The target is a DUF6984 family protein from Acinetobacter.

Target sequence: MRKLTEQEIYIINKLIGQSNLPVSLPEPLNDLYCEAVDDGGMGSIRVLYEDSNKDILLKAGDIQINYQDVDNTPVNITFLIDENFNFRELDVFKADFSPLCQPWDINNIISILPIKIILSL

Starting nanobody, numbered sequentially rather than by an antibody scheme: QVQLQESGGGLVQPGGSLRLSCAASGFTILNYHMSWVRQAPGEGREWVSSITDGTIITYYADSVKGRFTIARDNVKNTLYLLMDSLKSDDTAVYYCARRERGSDLISWGQGTQVTVSS

Here is the predicted structure of the unmutated complex.
Amino acid sequence: MRKLTEQEIYIINKLIGQSNLPVSLPEPLNDLYCEAVDDGGMGSIRVLYEDSNKDILLKAGDIQINYQDVDNTPVNITFLIDENFNFRELDVFKADFSPLCQPWDINNIISILPIKIILSL
Amino acid sequence: QVQLQESGGGLVQPGGSLRLSCAASGFTILNYHMSWVRQAPGEGREWVSSITDGTIITYYADSVKGRFTIARDNVKNTLYLLMDSLKSDDTAVYYCARRERGSDLISWGQGTQVTVSS
């Protein structure tokens, strides 16, 4: 386990700051612990809470960040919440599944957009 | 059990069009980021296109941008690659792929051959 980096805190604040959901996260963010998700080094992380050993149902957040890695591969950054709107994961998808070429560079953020979730009835 | 099965490949002349299909079973395709990857003979795998989970955000390699379209049919649980203006350089086996959550394992199918030849 480790603490969040400054870049991860920046990204989380951008996602939450534009969200229309009542997302909750313990403050201050620099005191939170996290762990890397085993995703092949794409950059996903899980925030650790006292209940992290429980089976928690995760739901998609409502904001995405489009990022371009230095190898020109697109990266999509979103977040996952639990049913009580606690922020649980930074969810990262690099389009070719390769690891991030370097630590996050906030200057490589292309856009921040809402997500429209299509629900099945 | 997760399965991906590609189809719709074939022989086509330059400038032609094909639609590839990737039928998914064992999971709901809407809930996963999905990619198309291709491999020409004697070459490594080349990423082609991706679509994000729960959204319609799409990504394309520069070599196919403007010619290929990735799409998803959530009712049929099927991913598509619509290929227009095909070139000889597009000749390859095309695979659809999904990243496994919580592991670096990638699931992908057996592939479908696309051959662009005059």
């Amino acid at each position: 386990m480790r603490k969040l980096t400054e870049q991860e805190i920046y990204i989380i604040n951008k996602l939450i700051g534009q969200s229309n959901l009542p997302v909750s996260l313990p403050e201050p963010l620099n005191d939170l612990y996290c762990e890397a998700v085993d995703d092949g080094g794409m950059g996903s992380i899980r925030v650790l809470y006292e209940d992290s050993n429980k089976d928690i149902l995760l739901k998609a957040g409502d904001i995405q960040i489009n990022y371009q890695d230095v190898d020109n591969t697109p990266v999509n950054i979103t977040f996952l919440i639990d049913e009580n709107f606690n922020f649980r994961e930074l969810d990262v998808f690099k389009a070719d599944f390769s690891p991030l070429c370097q630590p996050w560079d906030i200057n490589n953020i292309i856009s921040i957009l809402p997500i429209k979730i299509i629900l099945s009835l | 059990q997760v399965q991906l099965q590609e189809s719709g490949g074939g022989l086509v002349q330059p400038g032609g069009s094909l639609r590839l299909s990737c039928a998914a079973s064992g999971f709901t395709i809407l809930n996963y980021h999905m990619s198309w990857v291709r491999q020409a003979p004697g070459e490594g795998r080349e990423w082609v296109s991706s679509i994000t989970d729960g959204t319609i955000i799409t990504y394309y390699a520069d070599s196919v941008k403007g010619r290929f379209t990735i799409a998803r049919d959530n009712v049929k649980n099927t991913l598509y690659l619509l290929m227009d203006s095909l070139k000889s350089d597009d000749t390859a086996v095309y695979y659809c792929a999904r990243r496994e959550r919580g592991s670096d394992l990638i699931s992908w199918g057996q592939g479908t051959q696309v051959t662009v030849s005059s």

All structures and outcomes here are computed, with each verdict resting on a predicted interface and none on an experiment.

The first design makes Arg101Ala in the binder's CDR3, where the arginine forms salt bridges with target Glu89 and Asp91. The mutation is expected to hurt relative to the starting nanobody, which remains the reference, meaning the best design so far. The alanine variant cannot be placed on the target with confidence. This acidic patch probably needs a positive partner, and a methyl group offers neither charge nor reach.

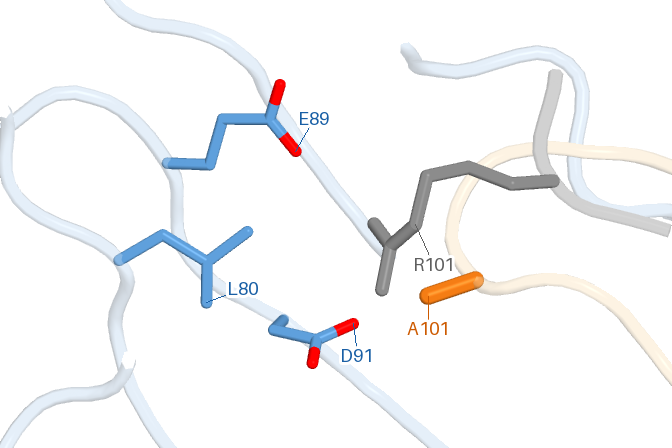
Arg101Ala beside target Leu80, Glu89 and Asp91, with the old side chain in gray, the new one in orange and target residues in blue. These views use one predicted model apiece and draw its polar contacts as dashes; the discussion ignores those that don't recur across predictions.

Arg99Asn changes another CDR3 arginine, which lies against target Asp39, Met42 and Phe97. This design underperforms in silico, and no reliable binding mode emerges. Arginine can lay its long aliphatic stem along nonpolar side chains while carrying a charge toward an acidic loop, and asparagine is presumably too short and polar to stand in for it.

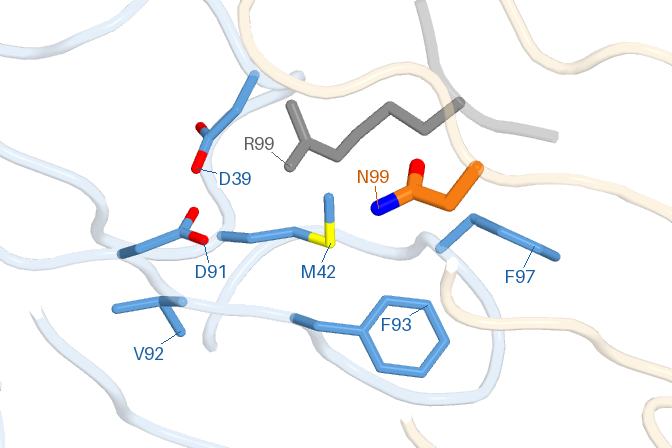
Arg99Asn among target residues including Asp39, Met42 and Phe97.

Gly102Asn and Asp104Pro come together in CDR3. Gly102 only grazes target Asp38, while binder Asp104 holds its negative charge close to that same carboxylate. The pair comes out ahead in the prediction and becomes the reference. Asn102 hydrogen-bonds to target Arg46, and Pro104 rests against Asp38. Relief of charge repulsion, a stiffer loop and the new hydrogen bond could all contribute, and this comparison cannot separate them.

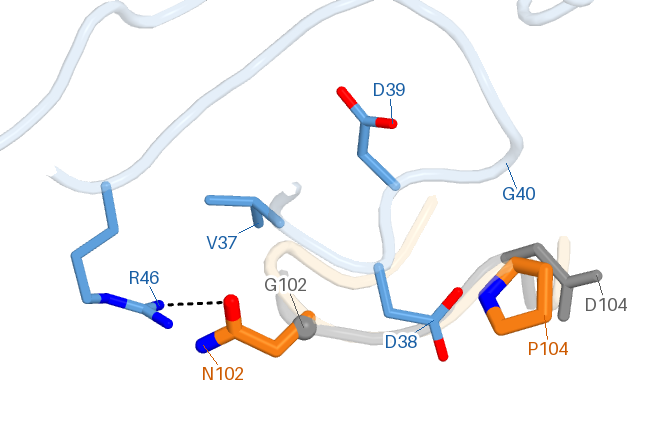
Gly102Asn and Asp104Pro with the target loop from Val37 to Gly40 and target Arg46.

In CDR2, Tyr59Phe removes the hydroxyl from a tyrosine that hydrogen-bonds to target Asn66 and Asn76 and leans on Pro74 and Asn76. The calculation disfavors it. Phenylalanine preserves the packing but makes no hydrogen bonds, which suggests that the asparagines on these target strands want a polar partner at the tip of the ring.

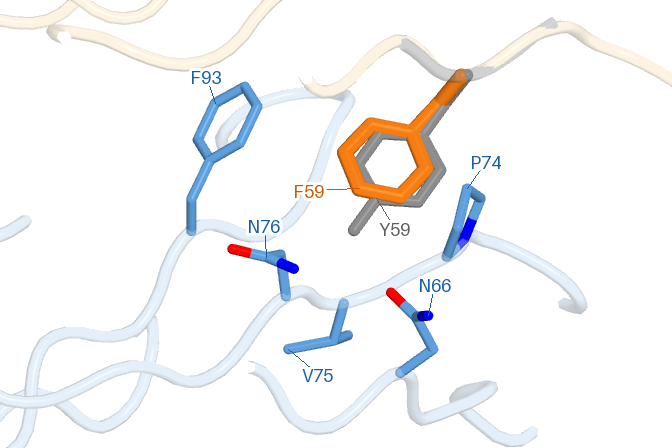
Tyr59Phe facing target Asn66, Pro74, Asn76 and Phe93.

Tyr59Ser puts a small hydroxyl side chain in place of the same tyrosine, with its contacts to target Asn66, Pro74 and Asn76. The design comes out far behind in the prediction, with no trustworthy placement of the binder. A hydroxyl so near the backbone probably cannot reach the asparagines, and the space the ring filled would be left empty.

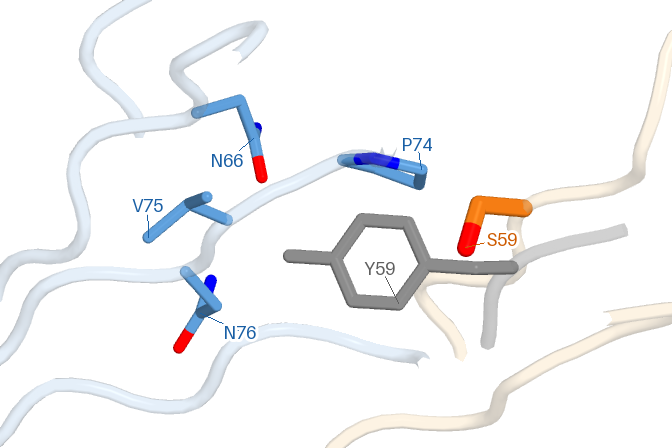
Tyr59Ser with target Asn66, Pro74, Val75 and Asn76.

Asn102Ser shortens the CDR3 residue that hydrogen-bonds to target Arg46. The prediction is essentially unchanged, so the reference keeps Asn102. Serine gives up the bond and only brushes target Val37 and Asp38. The link to Arg46 therefore seems to be worth little, which points indirectly to position 104 as the source of the earlier gain.

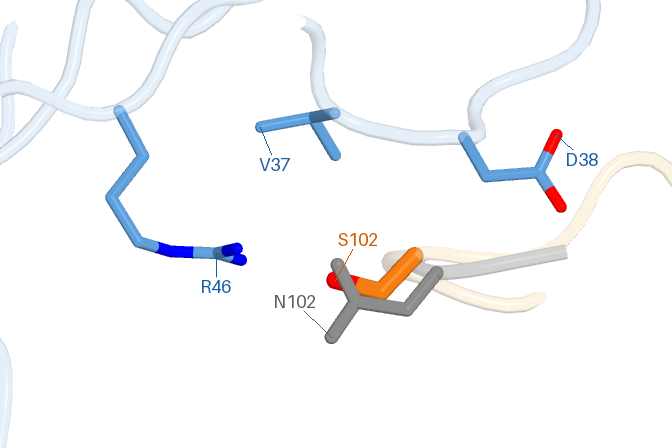
Asn102Ser near target Val37, Asp38 and Arg46.

His33Asp alters CDR1, where the histidine ring sits against target Phe93. This mutation is expected to hurt badly, and the complex is too uncertain for its contacts to be read. A likely reason is that it trades ring packing for a carboxylate that is costly to bury beside a phenylalanine, with the negative charge of target Asp91 also nearby.

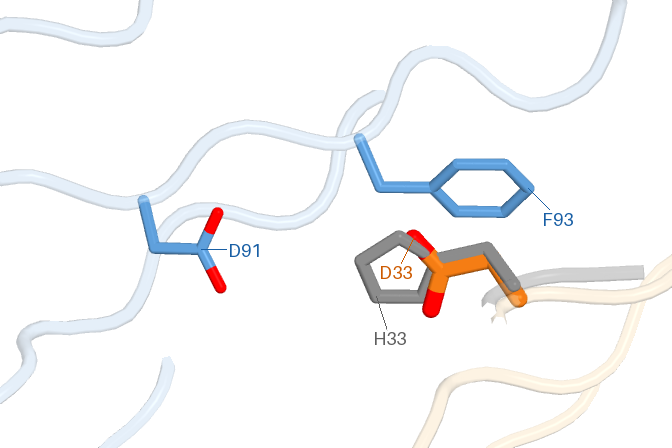
His33Asp beside target Asp91 and Phe93.

Tyr59Ile places a branched aliphatic side chain where the binder's tyrosine spans target Asn66, Pro74 and Asn76. It underperforms the reference in silico. Isoleucine retains only the contact with Pro74, and over in CDR3, Pro104 no longer rests on target Asp38. Hydrophobic bulk alone apparently does just part of the tyrosine's job.

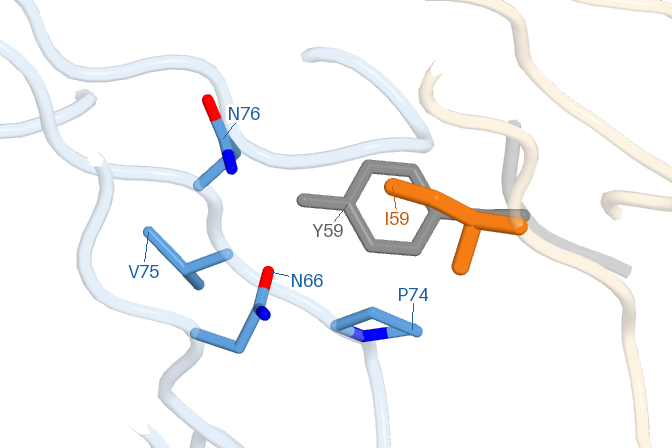
Tyr59Ile facing target Asn66, Pro74, Val75 and Asn76.

Ile56Lys introduces a positive charge at a CDR2 position that touches target Ile118. The calculation finds little difference, and Ile56 stays in the reference. Lysine lies against Ile118 as well, probably using its methylene chain while leaving the amine in solvent, so the contact does not seem to require a purely hydrophobic residue.

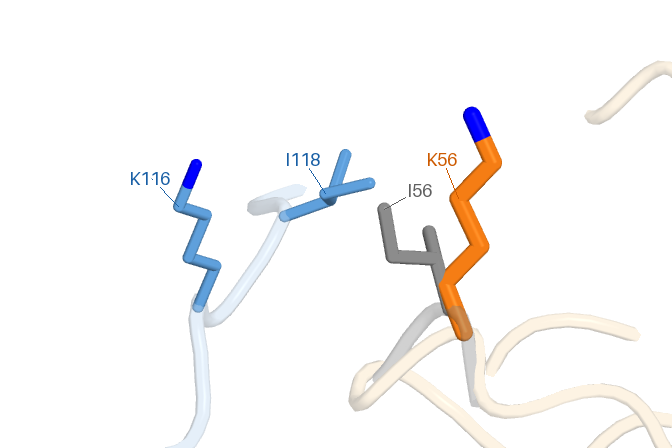
Ile56Lys next to target Lys116 and Ile118.

With Tyr59Glu, a carboxylate replaces the phenol that covers target Pro74 and bonds to Asn66 and Asn76. The design comes out behind in the prediction. Glutamate still meets Pro74 but engages neither asparagine, although it could in principle accept hydrogen bonds from them. Binder Arg99 also loses its packing and backbone hydrogen bond with target Asp39. Polarity seems insufficient without a ring to position it.

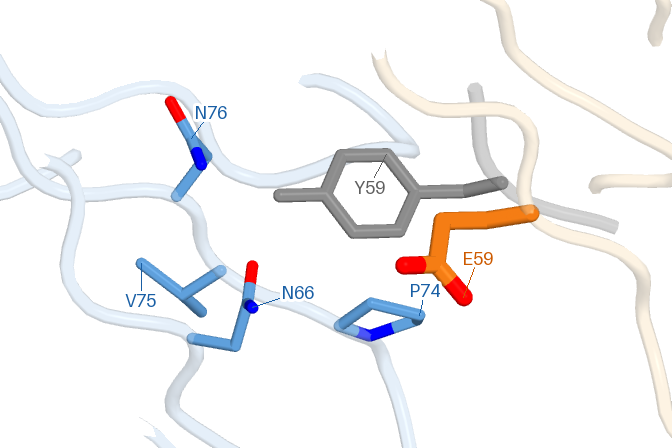
Tyr59Glu with target Asn66 and the stretch from Pro74 to Asn76.

Arg98Val sits at the base of CDR3, where the arginine makes only glancing contact with target Phe97. The result is about level with the reference, and the mutation is not carried forward. Valine is just as marginal to Phe97. Unlike the arginines at binder positions 99 and 101, this one appears to add little to the interface.

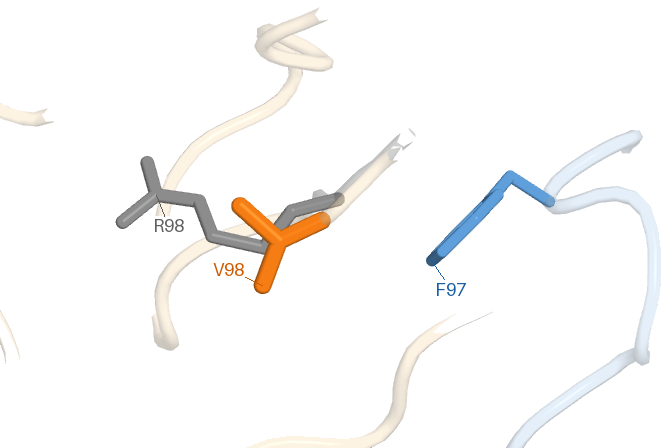
Arg98Val near target Phe97.

Tyr59Arg offers target Asn66, Pro74 and Asn76 a long cationic side chain in place of the tyrosine they contact. It is strongly disfavored by the calculation, which finds no convincing docked arrangement. Arginine can donate hydrogen bonds, but its length, flexibility and charge may suit this neutral site poorly. Taken together, the substitutions suggest that the site wants both the ring and its hydroxyl.

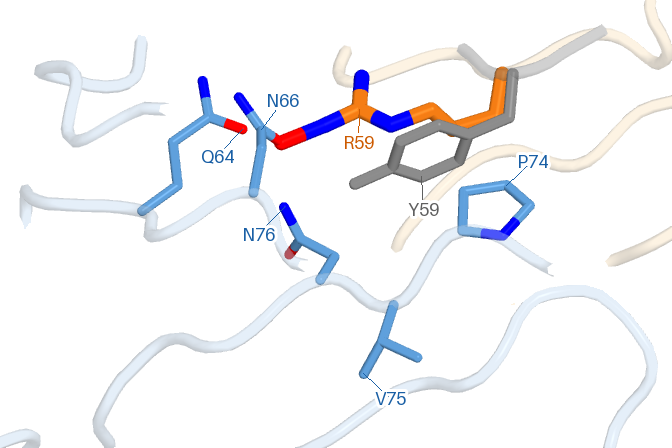
Tyr59Arg among target Gln64, Asn66, Pro74 and Asn76.

Thr52Arg lengthens a CDR2 residue that nestles against target Asn76 and Phe93. The design outperforms the reference in silico and takes its place. Arg52 keeps that packing, hydrogen-bonds to the backbone and side chain of Asn76 and to target Thr78, and forms a salt bridge with target Asp91. A guanidinium seems well matched to this polar, acidic stretch of sheet.

The binder also shifts on the target. Its His33 now reaches target Phe97, its Tyr59 meets Phe93, and its Gly54 pairs backbone to backbone with Ile118. Binder Asp53 is no longer close to the like charge of Asp91, while Ser35 loses its hydrogen bond to the target's Ala95 backbone and Ile57 leaves target Gln64. Some of the gain may come from this rearrangement.

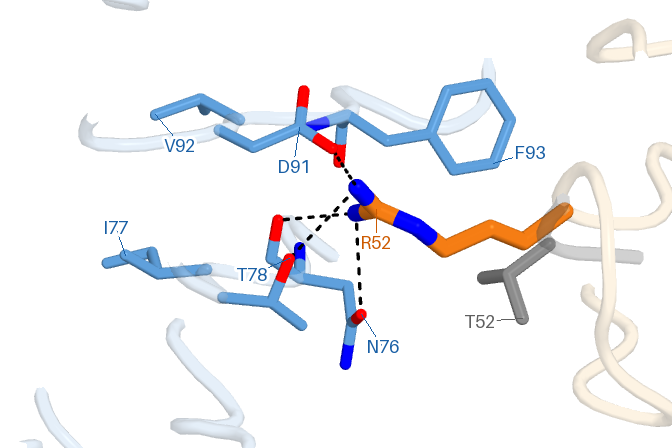
Thr52Arg with target residues including Asn76, Thr78, Asp91 and Phe93.

The next design combines Arg52Asp in CDR2 with Ile106Met in CDR3. Arg52 ties together target Asn76, Thr78, Asp91 and Phe93, and Ile106 presses on target Phe97. The pair falls far behind in the prediction, leaving no dependable structure of the complex. A short acid facing Asp91 is the obvious suspect, but the methionine is not tested alone and may share the blame.

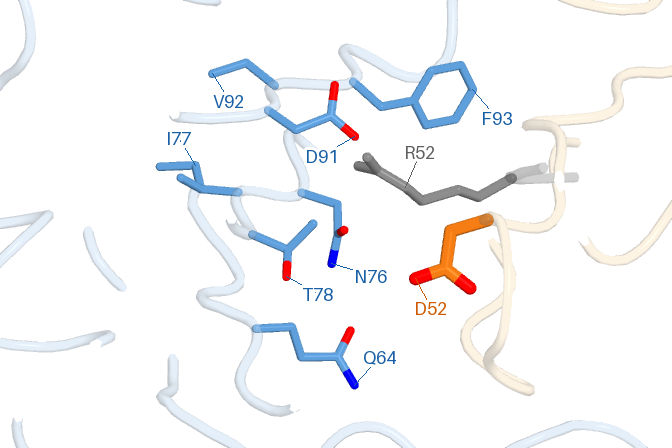
Arg52Asp facing target Asn76, Thr78, Asp91 and Phe93.

Ile56Asp puts a negative charge at the CDR2 position that lies against target Ile118. The mutation is expected to help, and this design becomes the reference. Aspartate touches Ile118 just as isoleucine does and gains no new partner, so the contacts do not explain the improvement. Along with the earlier lysine result, it does suggest a position exposed enough to accept charge.

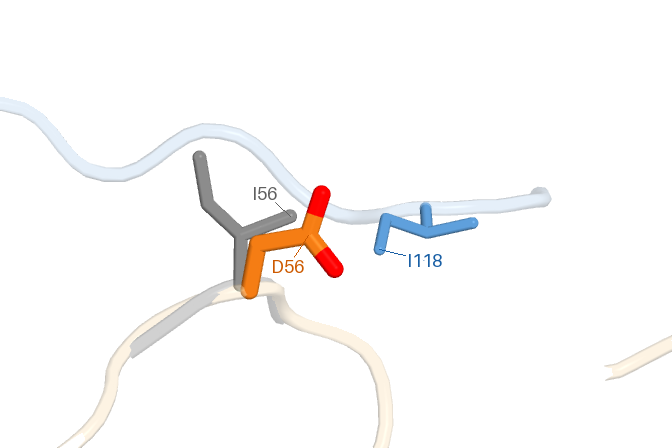
Ile56Asp beside target Ile118.

Ser50Thr adds a methyl group to a CDR2 serine that fits against target Phe93 and Ala95 and hydrogen-bonds to the Ala95 backbone. The design underperforms by a wide margin in silico. Threonine keeps that bond and the Phe93 contact but loses the packing with Ala95. Binder Arg52 also loses its packing on target Asn76 and its hydrogen bonds to the Asn76 backbone and Thr78. The site is probably too tight for a branched side chain, so that even a conservative change disturbs its neighbors.

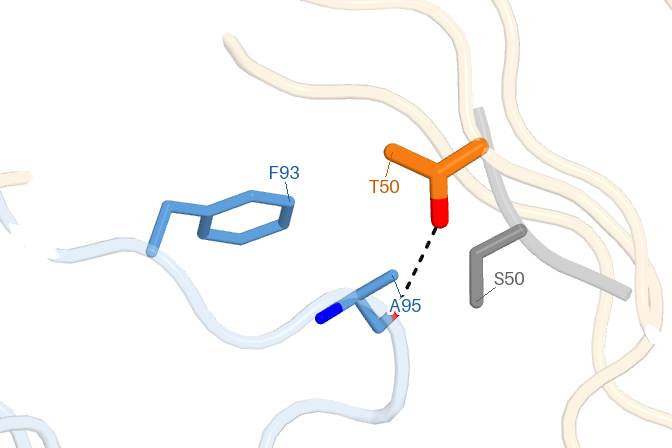
Ser50Thr against target Phe93 and Ala95.

Pro104Lys replaces the CDR3 proline that rests on target Asp38. The calculation disfavors the change, and proline stays. Lys104 makes a main-chain hydrogen bond with the backbone of Asp38, but the packing is gone and no salt bridge forms despite the opposite charges. Proline's compact shape or its restraint on the loop may matter more here than charge complementarity.

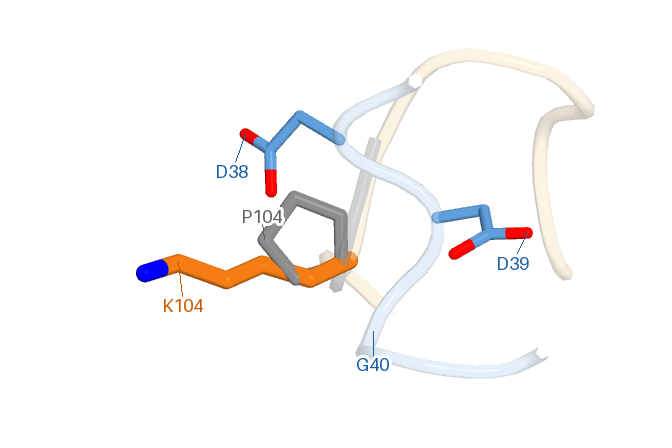
Pro104Lys alongside target Asp38, Asp39 and Gly40.

Asn102Gly restores the starting residue at a CDR3 position where, in the current reference, asparagine only skims target Val37 and Asp38. This design comes out ahead in the prediction and is kept. Glycine makes faint contact with target Val37, Asp38 and Asp39, while binder Ser50 loses its packing on Ala95 and binder Ser103 its backbone hydrogen bond with Asp38. These contacts do not account for the gain, though glycine may let the loop turn more easily near Pro104.

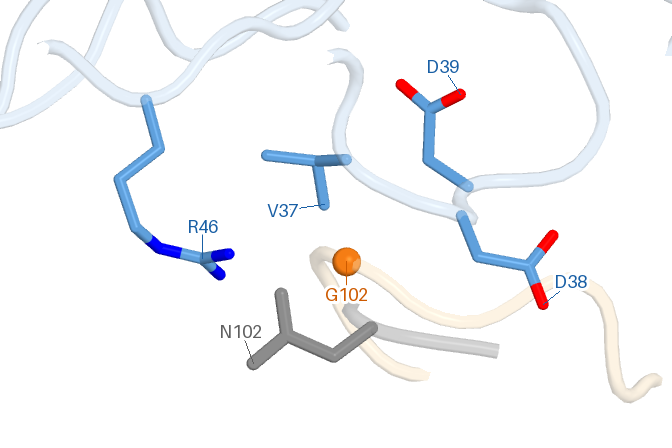
Asn102Gly near target Val37, Asp38, Asp39 and Arg46.

That design is the best of the series. It differs from the start by Thr52Arg, Ile56Asp and Asp104Pro, far outperforms it in silico, and has a confidently predicted interface.

Final sequence: QVQLQESGGGLVQPGGSLRLSCAASGFTILNYHMSWVRQAPGEGREWVSSIRDGTDITYYADSVKGRFTIARDNVKNTLYLLMDSLKSDDTAVYYCARRERGSPLISWGQGTQVTVSS

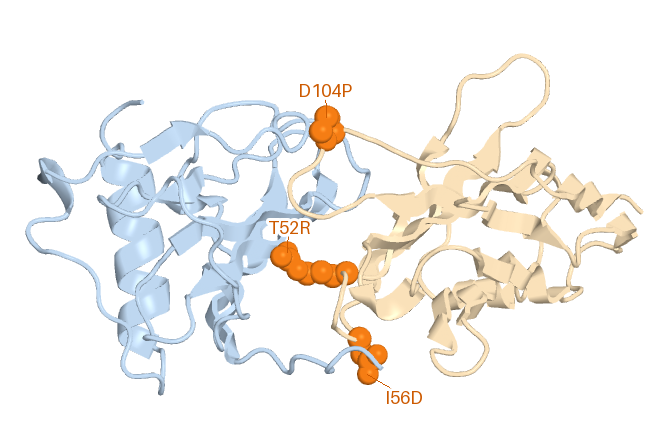
The whole final complex, with the target in pale blue, the binder in pale orange and the side chains that differ from the start as orange spheres.

The predictions favor a binder that covers the target's Phe93 and Phe97 and meets the surrounding polar and acidic residues with well-placed partners. Binder His33 touches both phenylalanines, with Ser50, Arg52 and Tyr59 around Phe93, and Ser35, Arg99 and Ile106 around Phe97. Arginine is preferred at binder position 52, where it links target Asn76, Thr78 and Asp91; at 99, where it bonds to the backbone of target Asp39 and Phe97; and at 101, beside Asp91. Position 59 does best with tyrosine, whose ring covers target Pro74 while its hydroxyl reaches Asn76. Position 50 favors the small serine, and the turn facing target Asp38 favors proline at 104 with glycine at 102. Binder Trp47 on target Ala95 and Asp96, and binder Leu30, Gly54, Thr55 and Ile57 along the target's C-terminal tail, round out the modelled interface, though none of them is varied.

The changes to avoid, by these calculations, are shortening the arginines at 99 and 101, replacing Tyr59, adding a branch at 50, and putting an acid at 33 or, less certainly, at 52 or 104, all near target carboxylates. There is more freedom at binder position 98, which accepts valine, and at 56, which tolerates either charge and does best with aspartate.